Designing a minibinder for a Pseudomonas BamE domain protein

An arginine stands on a strand of the target, offering a positive charge in a site that also includes a largely nonpolar helix and a helix rich in charged residues. The target is the outer membrane protein assembly factor BamE domain-containing protein of Pseudomonas fluorescens, and the binder is a helical protein of 94 residues. All structures and outcomes here come from computation, not from measurement.

Target sequence: MSNLLLVTLAALTTLTACSSAQEEIYRDQPLVAKVSTGMSKQQVIDIGGQPVAVSNRTENPGSCLDYQLSQAGQRQAYHISLDARDKVDHQGFTDCAGWALREQADKERRENSGGGY

Starting binder: NLHFHILIIKILIKLIRIKKKEYKKLKKETFEEYKNGKDNKETERKVMRLSQVSEFMQQAKKAIEAHAKAMAEEGEEGKKEAKKLLKEVKAALQ

This is the structural model for those sequences.
Amino acid sequence: MSNLLLVTLAALTTLTACSSAQEEIYRDQPLVAKVSTGMSKQQVIDIGGQPVAVSNRTENPGSCLDYQLSQAGQRQAYHISLDARDKVDHQGFTDCAGWALREQADKERRENSGGGY
Amino acid sequence: NLHFHILIIKILIKLIRIKKKEYKKLKKETFEEYKNGKDNKETERKVMRLSQVSEFMQQAKKAIEAHAKAMAEEGEEGKKEAKKLLKEVKAALQ
């Protein structure tokens, strides 16, 4: 009974949308505060632990690390994107699927802007 | 007790379907905004909402699976109904 209640309640709590203050709410989280462009994959893992998932990037070489941040009973997806040399090239408050969507759109925008390279 | 599990699962499947429509709409809007070079706070909010909606659907799926397991433990009628409902949630997530 308690497991069913906890799982059902967990699903319901994810419906609440946080305000645009996500960067301020999570600014002291280690991944948000300490990870920067150029860090290695191992440095990221040392800072934030094991990601909940790892995926291959589709529009660029490299991989993307999915994290789930927790603060004050709230959860927030966070991604760390790695280039082909396993160095951080992007991070932000989406899952890796959201970052891939941005990368695909940026590629199409460049291609539509007169065949840019 | 079996009726209770079925009711909860059906509510969760309905919520998944609603949120899947929202997910598809936000994904399309966000993609077009990014293609047009928009990266303002409203676009960022939509992208954050995409991940929240995705997490909701995954947590709802887990809740459905837990209720279906409880139904299967109640007997053969529960097993048959649980199998049917699990197929329905799989379809709703596609």
């Amino acid at each position: 009974m308690s497991n069913l209640l906890l799982v059902t309640l967990a699903a319901l709590t994810t419906l609440t949308a946080c305000s645009s203050a996500q960067e301020e709410i999570y600014r002291d989280q280690p991944l948000v505060a300490k990870v920067s462009t150029g860090m290695s994959k191992q440095q990221v893992i040392d800072i934030g632990g094991q990601p909940v998932a790892v995926s291959n990037r589709t529009e660029n070489p490299g991989s993307c690390l999915d994290y789930q941040l927790s603060q004050a009973g709230q959860r927030q997806a966070y991604h760390i994107s790695l280039d082909a040399r396993d160095k951080v090239d992007h991070q932000g408050f989406t899952d890796c699927a959201g970052w891939a969507l941005r990368e695909q759109a940026d590629k199409e925008r460049r291609e539509n802007s007169g065949g840019g390279y | 007790n079996l009726h209770f599990h079925i009711l909860i699962i059906k509510i969760l499947i309905k919520l998944i379907r609603i949120k899947k429509k929202e997910y598809k709409k936000l994904k399309k809007e966000t993609f077009e905004e990014y293609k047009n070079g928009k990266d303002n706070k409203e676009t960022e909010r939509k992208v954050m909402r995409l991940s929240q909606v995705s997490e909701f659907m995954q947590q709802a799926k887990k809740a459905i699976e837990a209720h279906a397991k409880a139904m299967a433990e109640e007997g053969e009628e529960g097993k048959k109904e649980a199998k049917k409902l699990l197929k329905e949630v799989k379809a709703a997530l596609q």

Every edit is in the binder. Each design is compared with the parent sequence, meaning the best so far, and its edits carry forward only if it improves on that parent.

What happens with K27P, R45F and M48L, where K27 rests on target L101, R45 grazes target S20, and M48 lies against target Q22 and F93? The design is predicted to bind far worse. No reliable arrangement of the complex emerges, so contacts cannot explain the loss. Proline may disrupt the binder's first helix, but the other edits could contribute.

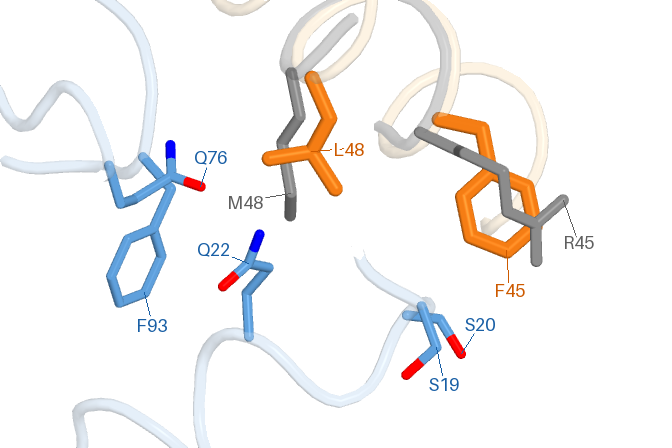
M48L and R45F are overlaid on the parent's pose near target S20, Q22 and F93, with old side chains gray, new ones orange and target residues blue. The close-ups each come from a single predicted structure, whose polar contacts are dashed; the description keeps to bonds found in a majority of the models.

How do V47I, Q52Y and F56P fare, given that V47 meets target T94, Q52 brushes target Q76 and its surroundings, and F56 covers target A11 and L15? Predicted binding is weaker. I47 adds target G98 and Y52 hydrogen bonds to target Q76 and the R75 backbone, but P56 holds no lasting contact and the binder shifts. Proline, lacking a backbone amide hydrogen, probably distorts the second helix.

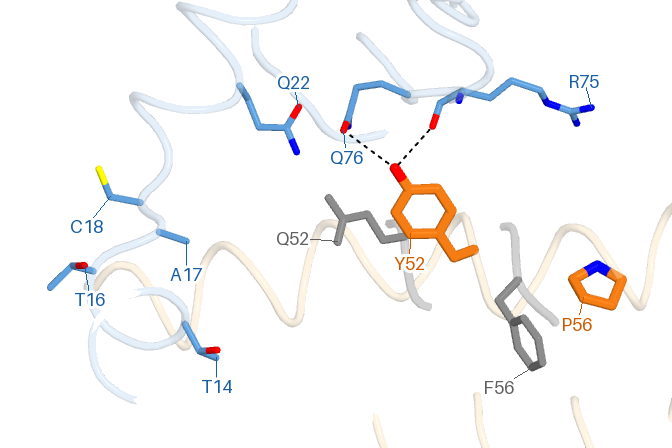
Q52Y and F56P are shown with target T14, R75 and Q76.

What follows from E55I and Q59D, when E55 touches target T14 and forms a salt bridge with target R75, and Q59 meets target A11? The pair is predicted to be helpful, and both join the parent sequence. I55 nestles against target Q68 and A77, while D59 keeps the alanine contact and takes over the salt bridge. Moving the charge one helical turn plausibly frees position 55 for nonpolar packing.

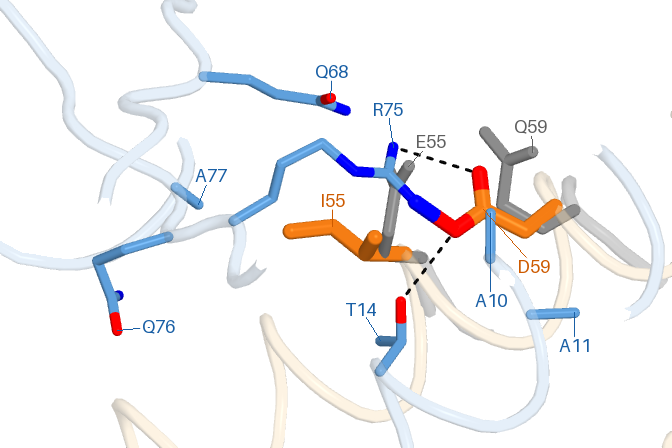
E55I and Q59D are shown with target A11, Q68, R75 and A77.

What about F31H, M48Y and K62Y, where F31 spans target L101, Q104, A105 and E108, M48 meets target Q22 and F93, and K62 skims target V7? They are expected to reduce affinity greatly. H31 keeps similar neighbors and hydrogen bonds to target E108, Y62 stays peripheral, and Y48 trades target F93 for Q76. Losing that aromatic contact may matter, though no edit is isolated.

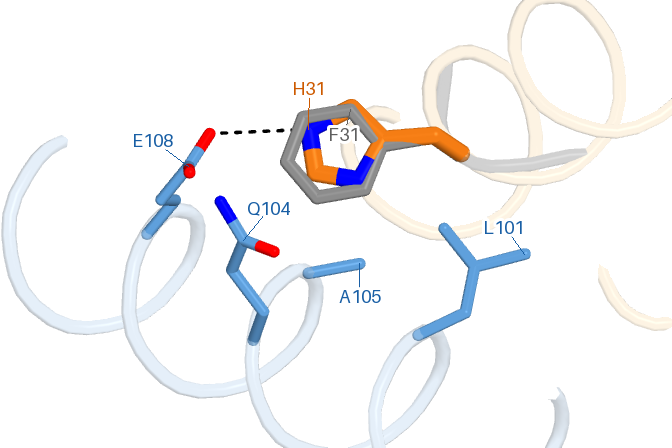
F31H is shown with target L101, Q104, A105 and E108.

Do H5Y, G37K and R45Q change anything, when H5 and G37 only graze target L4 and R109, respectively, and R45 has no regular partner? They are predicted to be harmless, with no gain, and are not kept. Y5 and Q45 make no lasting contact. K37, in the binder's loop, lies against target R109, where repulsion between like charges may offset the packing.

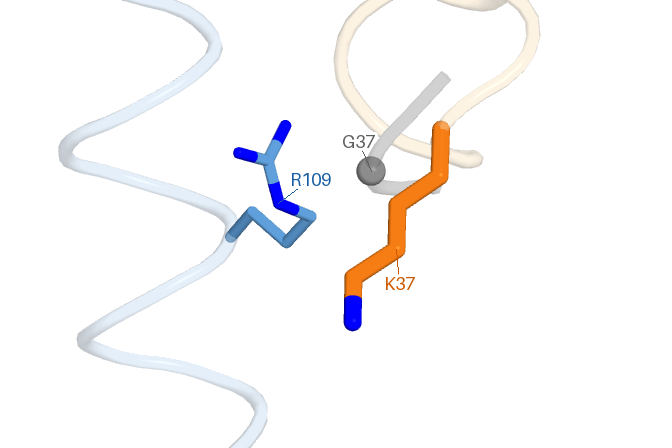
G37K is shown with target R109.

How do F31W, K35Y and R49Q compare, where F31 covers the target helix around A105, K35 touches that alanine and pairs with target E108, and R49 brushes target L15? Predicted binding is about the same. W31 loses target Q104, Q49 has no stable partner, and Y35 lies along target E108 and R109 with a hydrogen bond to N112. The new contacts may just balance the lost salt bridge and packing.

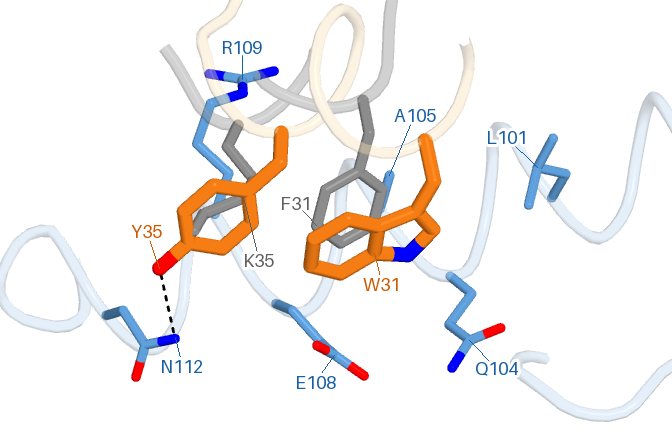
F31W and K35Y are shown with target L101, E108, R109 and N112.

What comes of M48N and I55E, with M48 against target Q22 and F93, and I55 against target Q68 and A77? The pair is predicted to be very harmful. N48 hydrogen bonds to target Q76, while E55 bonds to target Q68 and pairs with R75. Polar groups must shed water to enter an interface, and these bonds probably fail to repay that cost and the lost nonpolar contact.

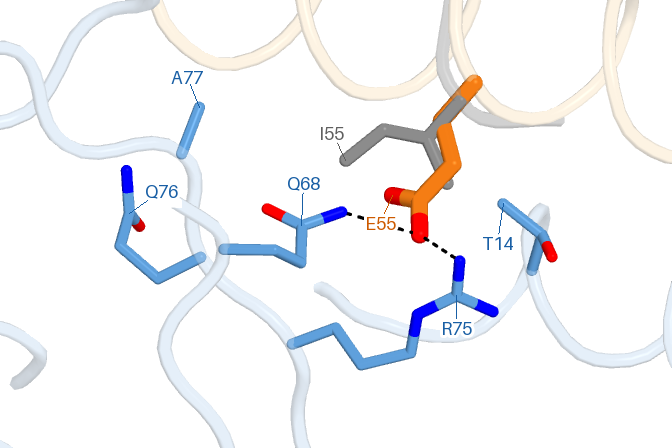
I55E is shown with target T14, Q68, R75 and A77.

What do F31S and Q52Y do, given F31's broad contact around target A105 and Q52's light touch near target C18 and Q76? They are predicted to weaken binding. Y52 settles against both of those neighbors and hydrogen bonds to the glutamine, but S31 scarcely reaches the target, and binder T30 leaves target L101. The missing ring is a plausible cause, although both designs containing Y52 fare worse.

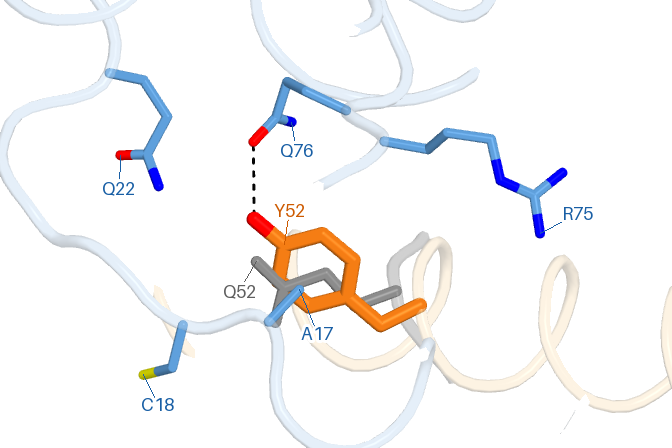
Q52Y is shown with target C18, Q22 and Q76.

Where do K35V and S51N lead, when K35 engages target A105 and E108 and S51 sits against target D95? Expected affinity is essentially unchanged. V35 keeps both neighbors without the salt bridge, and N51 hydrogen bonds to target T94 and the F93 backbone. Either the salt bridge is worth little or the new bonds compensate.

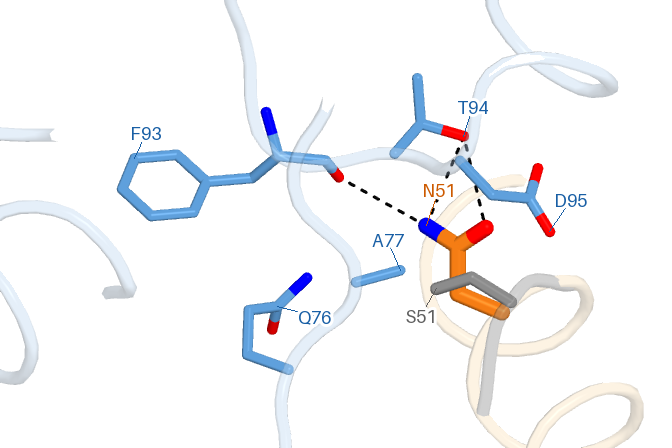
S51N is shown with target A77, F93, T94 and D95.

What is the effect of R45Q and V47A, where R45 lacks a regular partner and V47 rests on target T94? The design is predicted to bind better and becomes the parent sequence. Both new residues touch the target only lightly, but binder S51 gains hydrogen bonds to the side chain and backbone of target D95. Since R45Q appeared earlier in a neutral design, the smaller alanine may be what lets this stretch settle, though neither edit is tested alone.

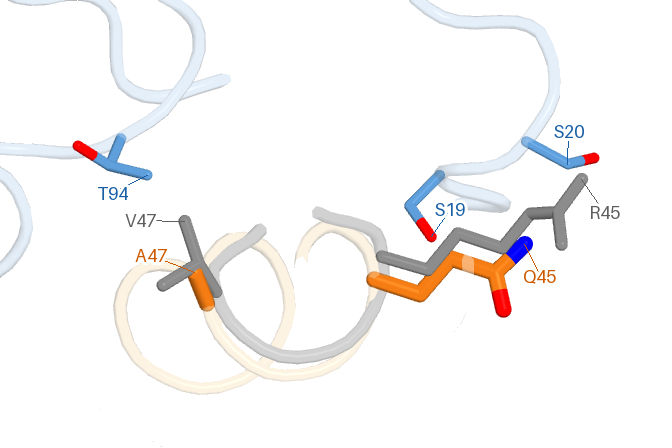
R45Q and V47A are shown with target S19, S20 and T94.

How do H5V, Y34M and L50F turn out, with H5 grazing target L4, Y34 against target R102 and A105, and L50 just reaching target L101? They are predicted to be harmless, without improving on the parent. V5 makes no lasting contact, M34 keeps the tyrosine's neighbors, and F50 covers target A97 and G98. The contacts do not explain why the added packing brings no gain.

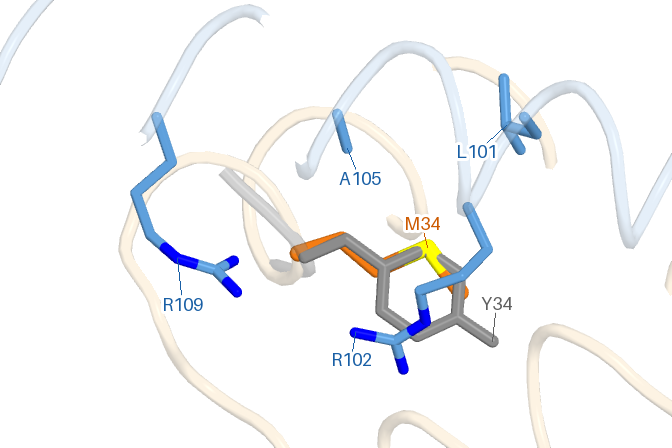
Y34M is shown with target R102, A105 and R109.

And Y34R with G37L, where Y34 meets target R102 and A105 and G37 skims target R109? These edits are expected to reduce affinity. L37 rests on target R109, but R34 puts a positive charge beside target R102, which loses its salt bridge to binder D39. Repulsion is a likely contributor.

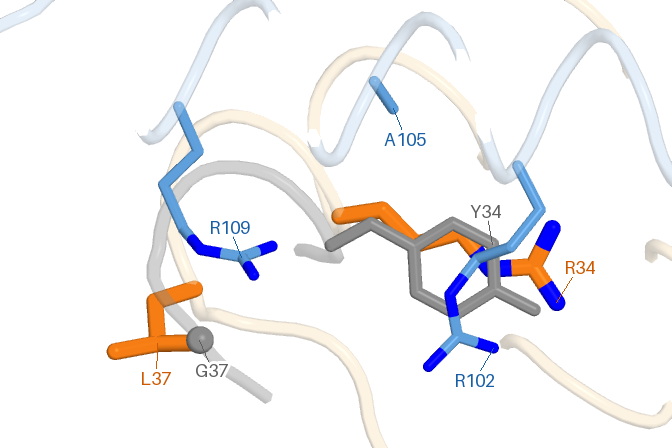
Y34R and G37L are shown with target R102, A105 and R109.

What results from K35Y, L50F and F56A, when K35 engages target A105 and E108, L50 brushes target L101, and F56 covers target A11 and L15? Predicted binding is stronger, and all three enter the parent sequence. Y35 lies along target E108 and R109 and hydrogen bonds to N112, F50 covers target A97, G98 and L101, and A56 fits against target T14 and L15. Binder Q52 also gains hydrogen bonds to the target strand. K35Y and L50F each appeared in neutral designs, so the benefit may require their combination or the smaller residue at 56.

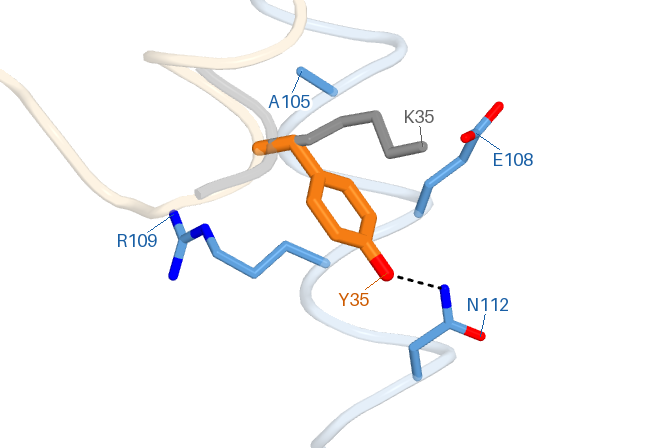
K35Y is shown with target E108, R109 and N112.

How do Y35K and D59E fare, where Y35 contacts target E108, R109 and N112, and D59 touches target A11, hydrogen bonds to T14 and pairs with R75? The design is predicted to bind worse. K35 forms a salt bridge with target E108 and E59 retains the one with target R75, but the hydrogen bonds to target N112 and T14 disappear. Side chain shape and length seem to matter beyond charge.

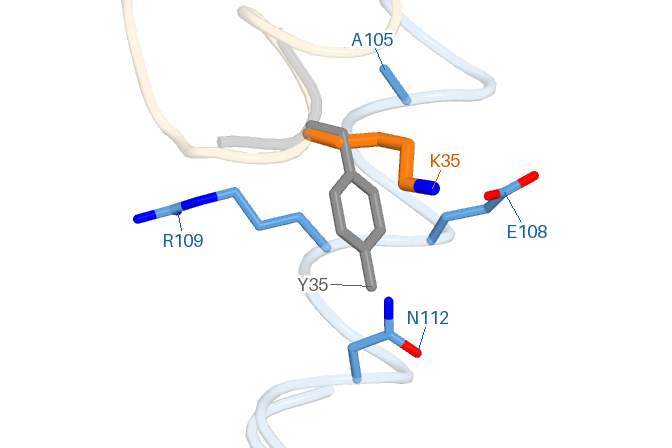
Y35K is shown with target A105, E108, R109 and N112.

What about Y35M and F50L, with Y35 reaching from target E108 to N112 and F50 covering target A97, G98 and L101? They are predicted to be harmful. M35 touches target A105, E108 and R109 without the hydrogen bond, L50 hardly reaches the target, and binder Q52 loses its bonds to the strand backbone. One or both rings probably fit these surfaces better than their replacements.

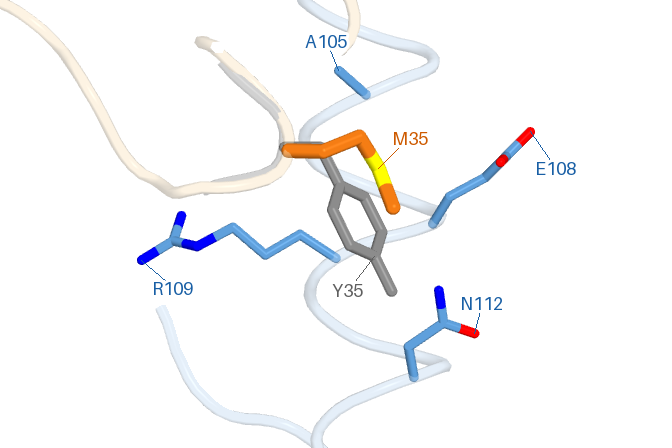
Y35M is shown with target A105, E108, R109 and N112.

What happens with Y35K, A56F and D59V, when Y35 bonds to target N112, A56 meets target T14 and L15, and D59 engages target A11, T14 and R75? They are predicted to weaken binding. K35 pairs with target E108, F56 returns to target A11 and L15, and V59 keeps only target A11. Valine cannot replace aspartate's polar interactions, which may account for part of the loss.

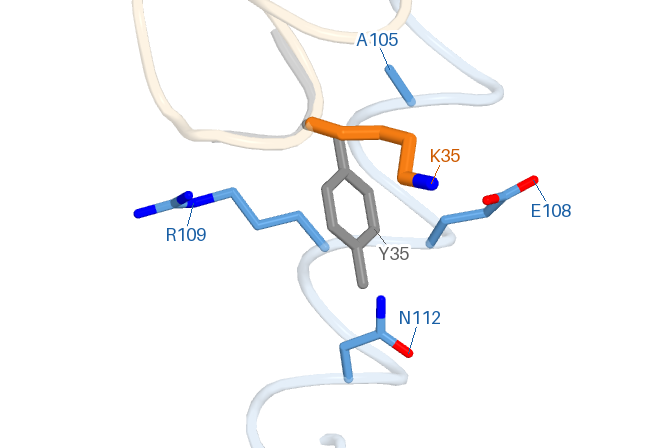
Y35K appears beside target A105, E108, R109 and N112.

How do K19N, Y35K and M48A compare, where K19 bonds to the target L15 backbone, Y35 bonds to target N112, and M48 meets target Q22 and F93? Predicted binding is much weaker. N19 only grazes its partner, K35 again pairs with target E108, and A48 falls short of target F93. Binder S51 also loses its bond to the target D95 backbone. Every design replacing M48 suffers a large loss, suggesting a specific fit, although other edits always accompany it.

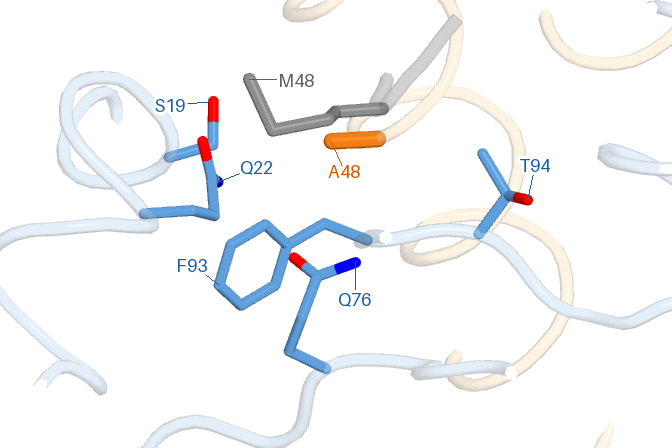
M48A is shown with target Q22, Q76 and F93.

What do Y34G and F50M do, with Y34 against target R102 and F50 over target A97, G98 and L101? They are expected to reduce affinity sharply. G34 offers only a backbone hydrogen bond to target R109, M50 makes faint contact, and binder D39 loses its salt bridge to target R102. Removing both rings probably costs packing, and flexible glycine may also loosen the first helix.

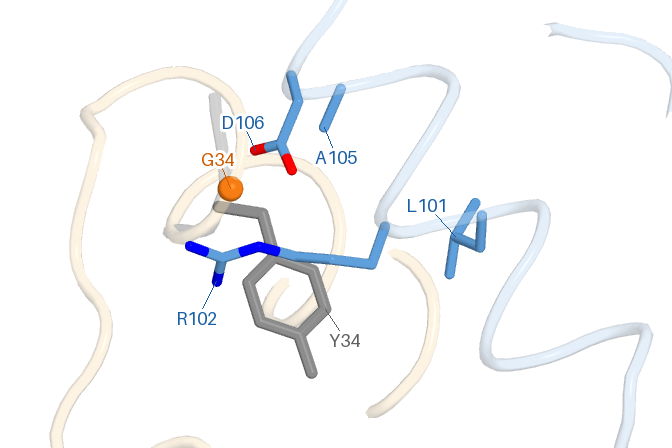
Y34G is shown with target L101, R102, A105 and D106.

The best design overall carries K35Y, R45Q, V47A, L50F, E55I, F56A and Q59D. It is predicted to bind far better than the starting binder, with a confidently modelled interface.

Final binder: NLHFHILIIKILIKLIRIKKKEYKKLKKETFEEYYNGKDNKETEQKAMRFSQVSIAMQDAKKAIEAHAKAMAEEGEEGKKEAKKLLKEVKAALQ

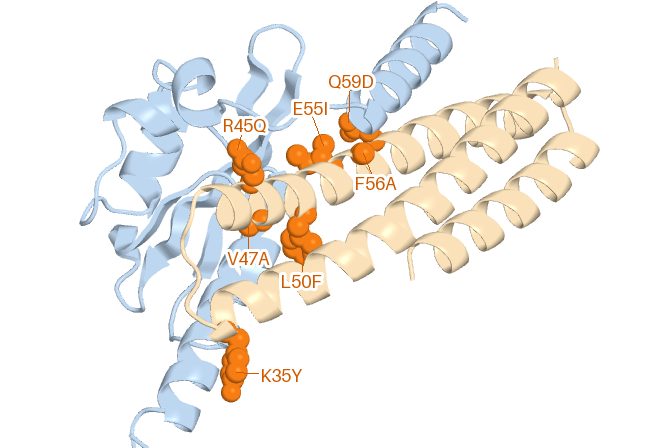
The final complex has the target in pale blue and the binder in pale orange, with side chains that differ from the start as orange spheres.

On the binder's second helix, the predictions favor methionine at 48 against target Q22 and F93, phenylalanine at 50 over target A97, G98 and L101, and nonpolar isoleucine at 55 against target Q68 and A77. They favor a short acid at 59 that reaches both target T14 and R75. Alanines at 47 and 56 accompany improvements, while binder S51 and Q52 supply hydrogen bonds to target D95 and the strand around Q76. On the first helix, they favor large side chains at 31 and 34 and a tyrosine at 35 that reaches target N112.

The predictions argue against helical prolines, replacing M48, cutting 31 or 34 down to a tiny side chain, and placing a positive charge at 34 beside target R102. Because the edits come in groups, these preferences are best supported in combination.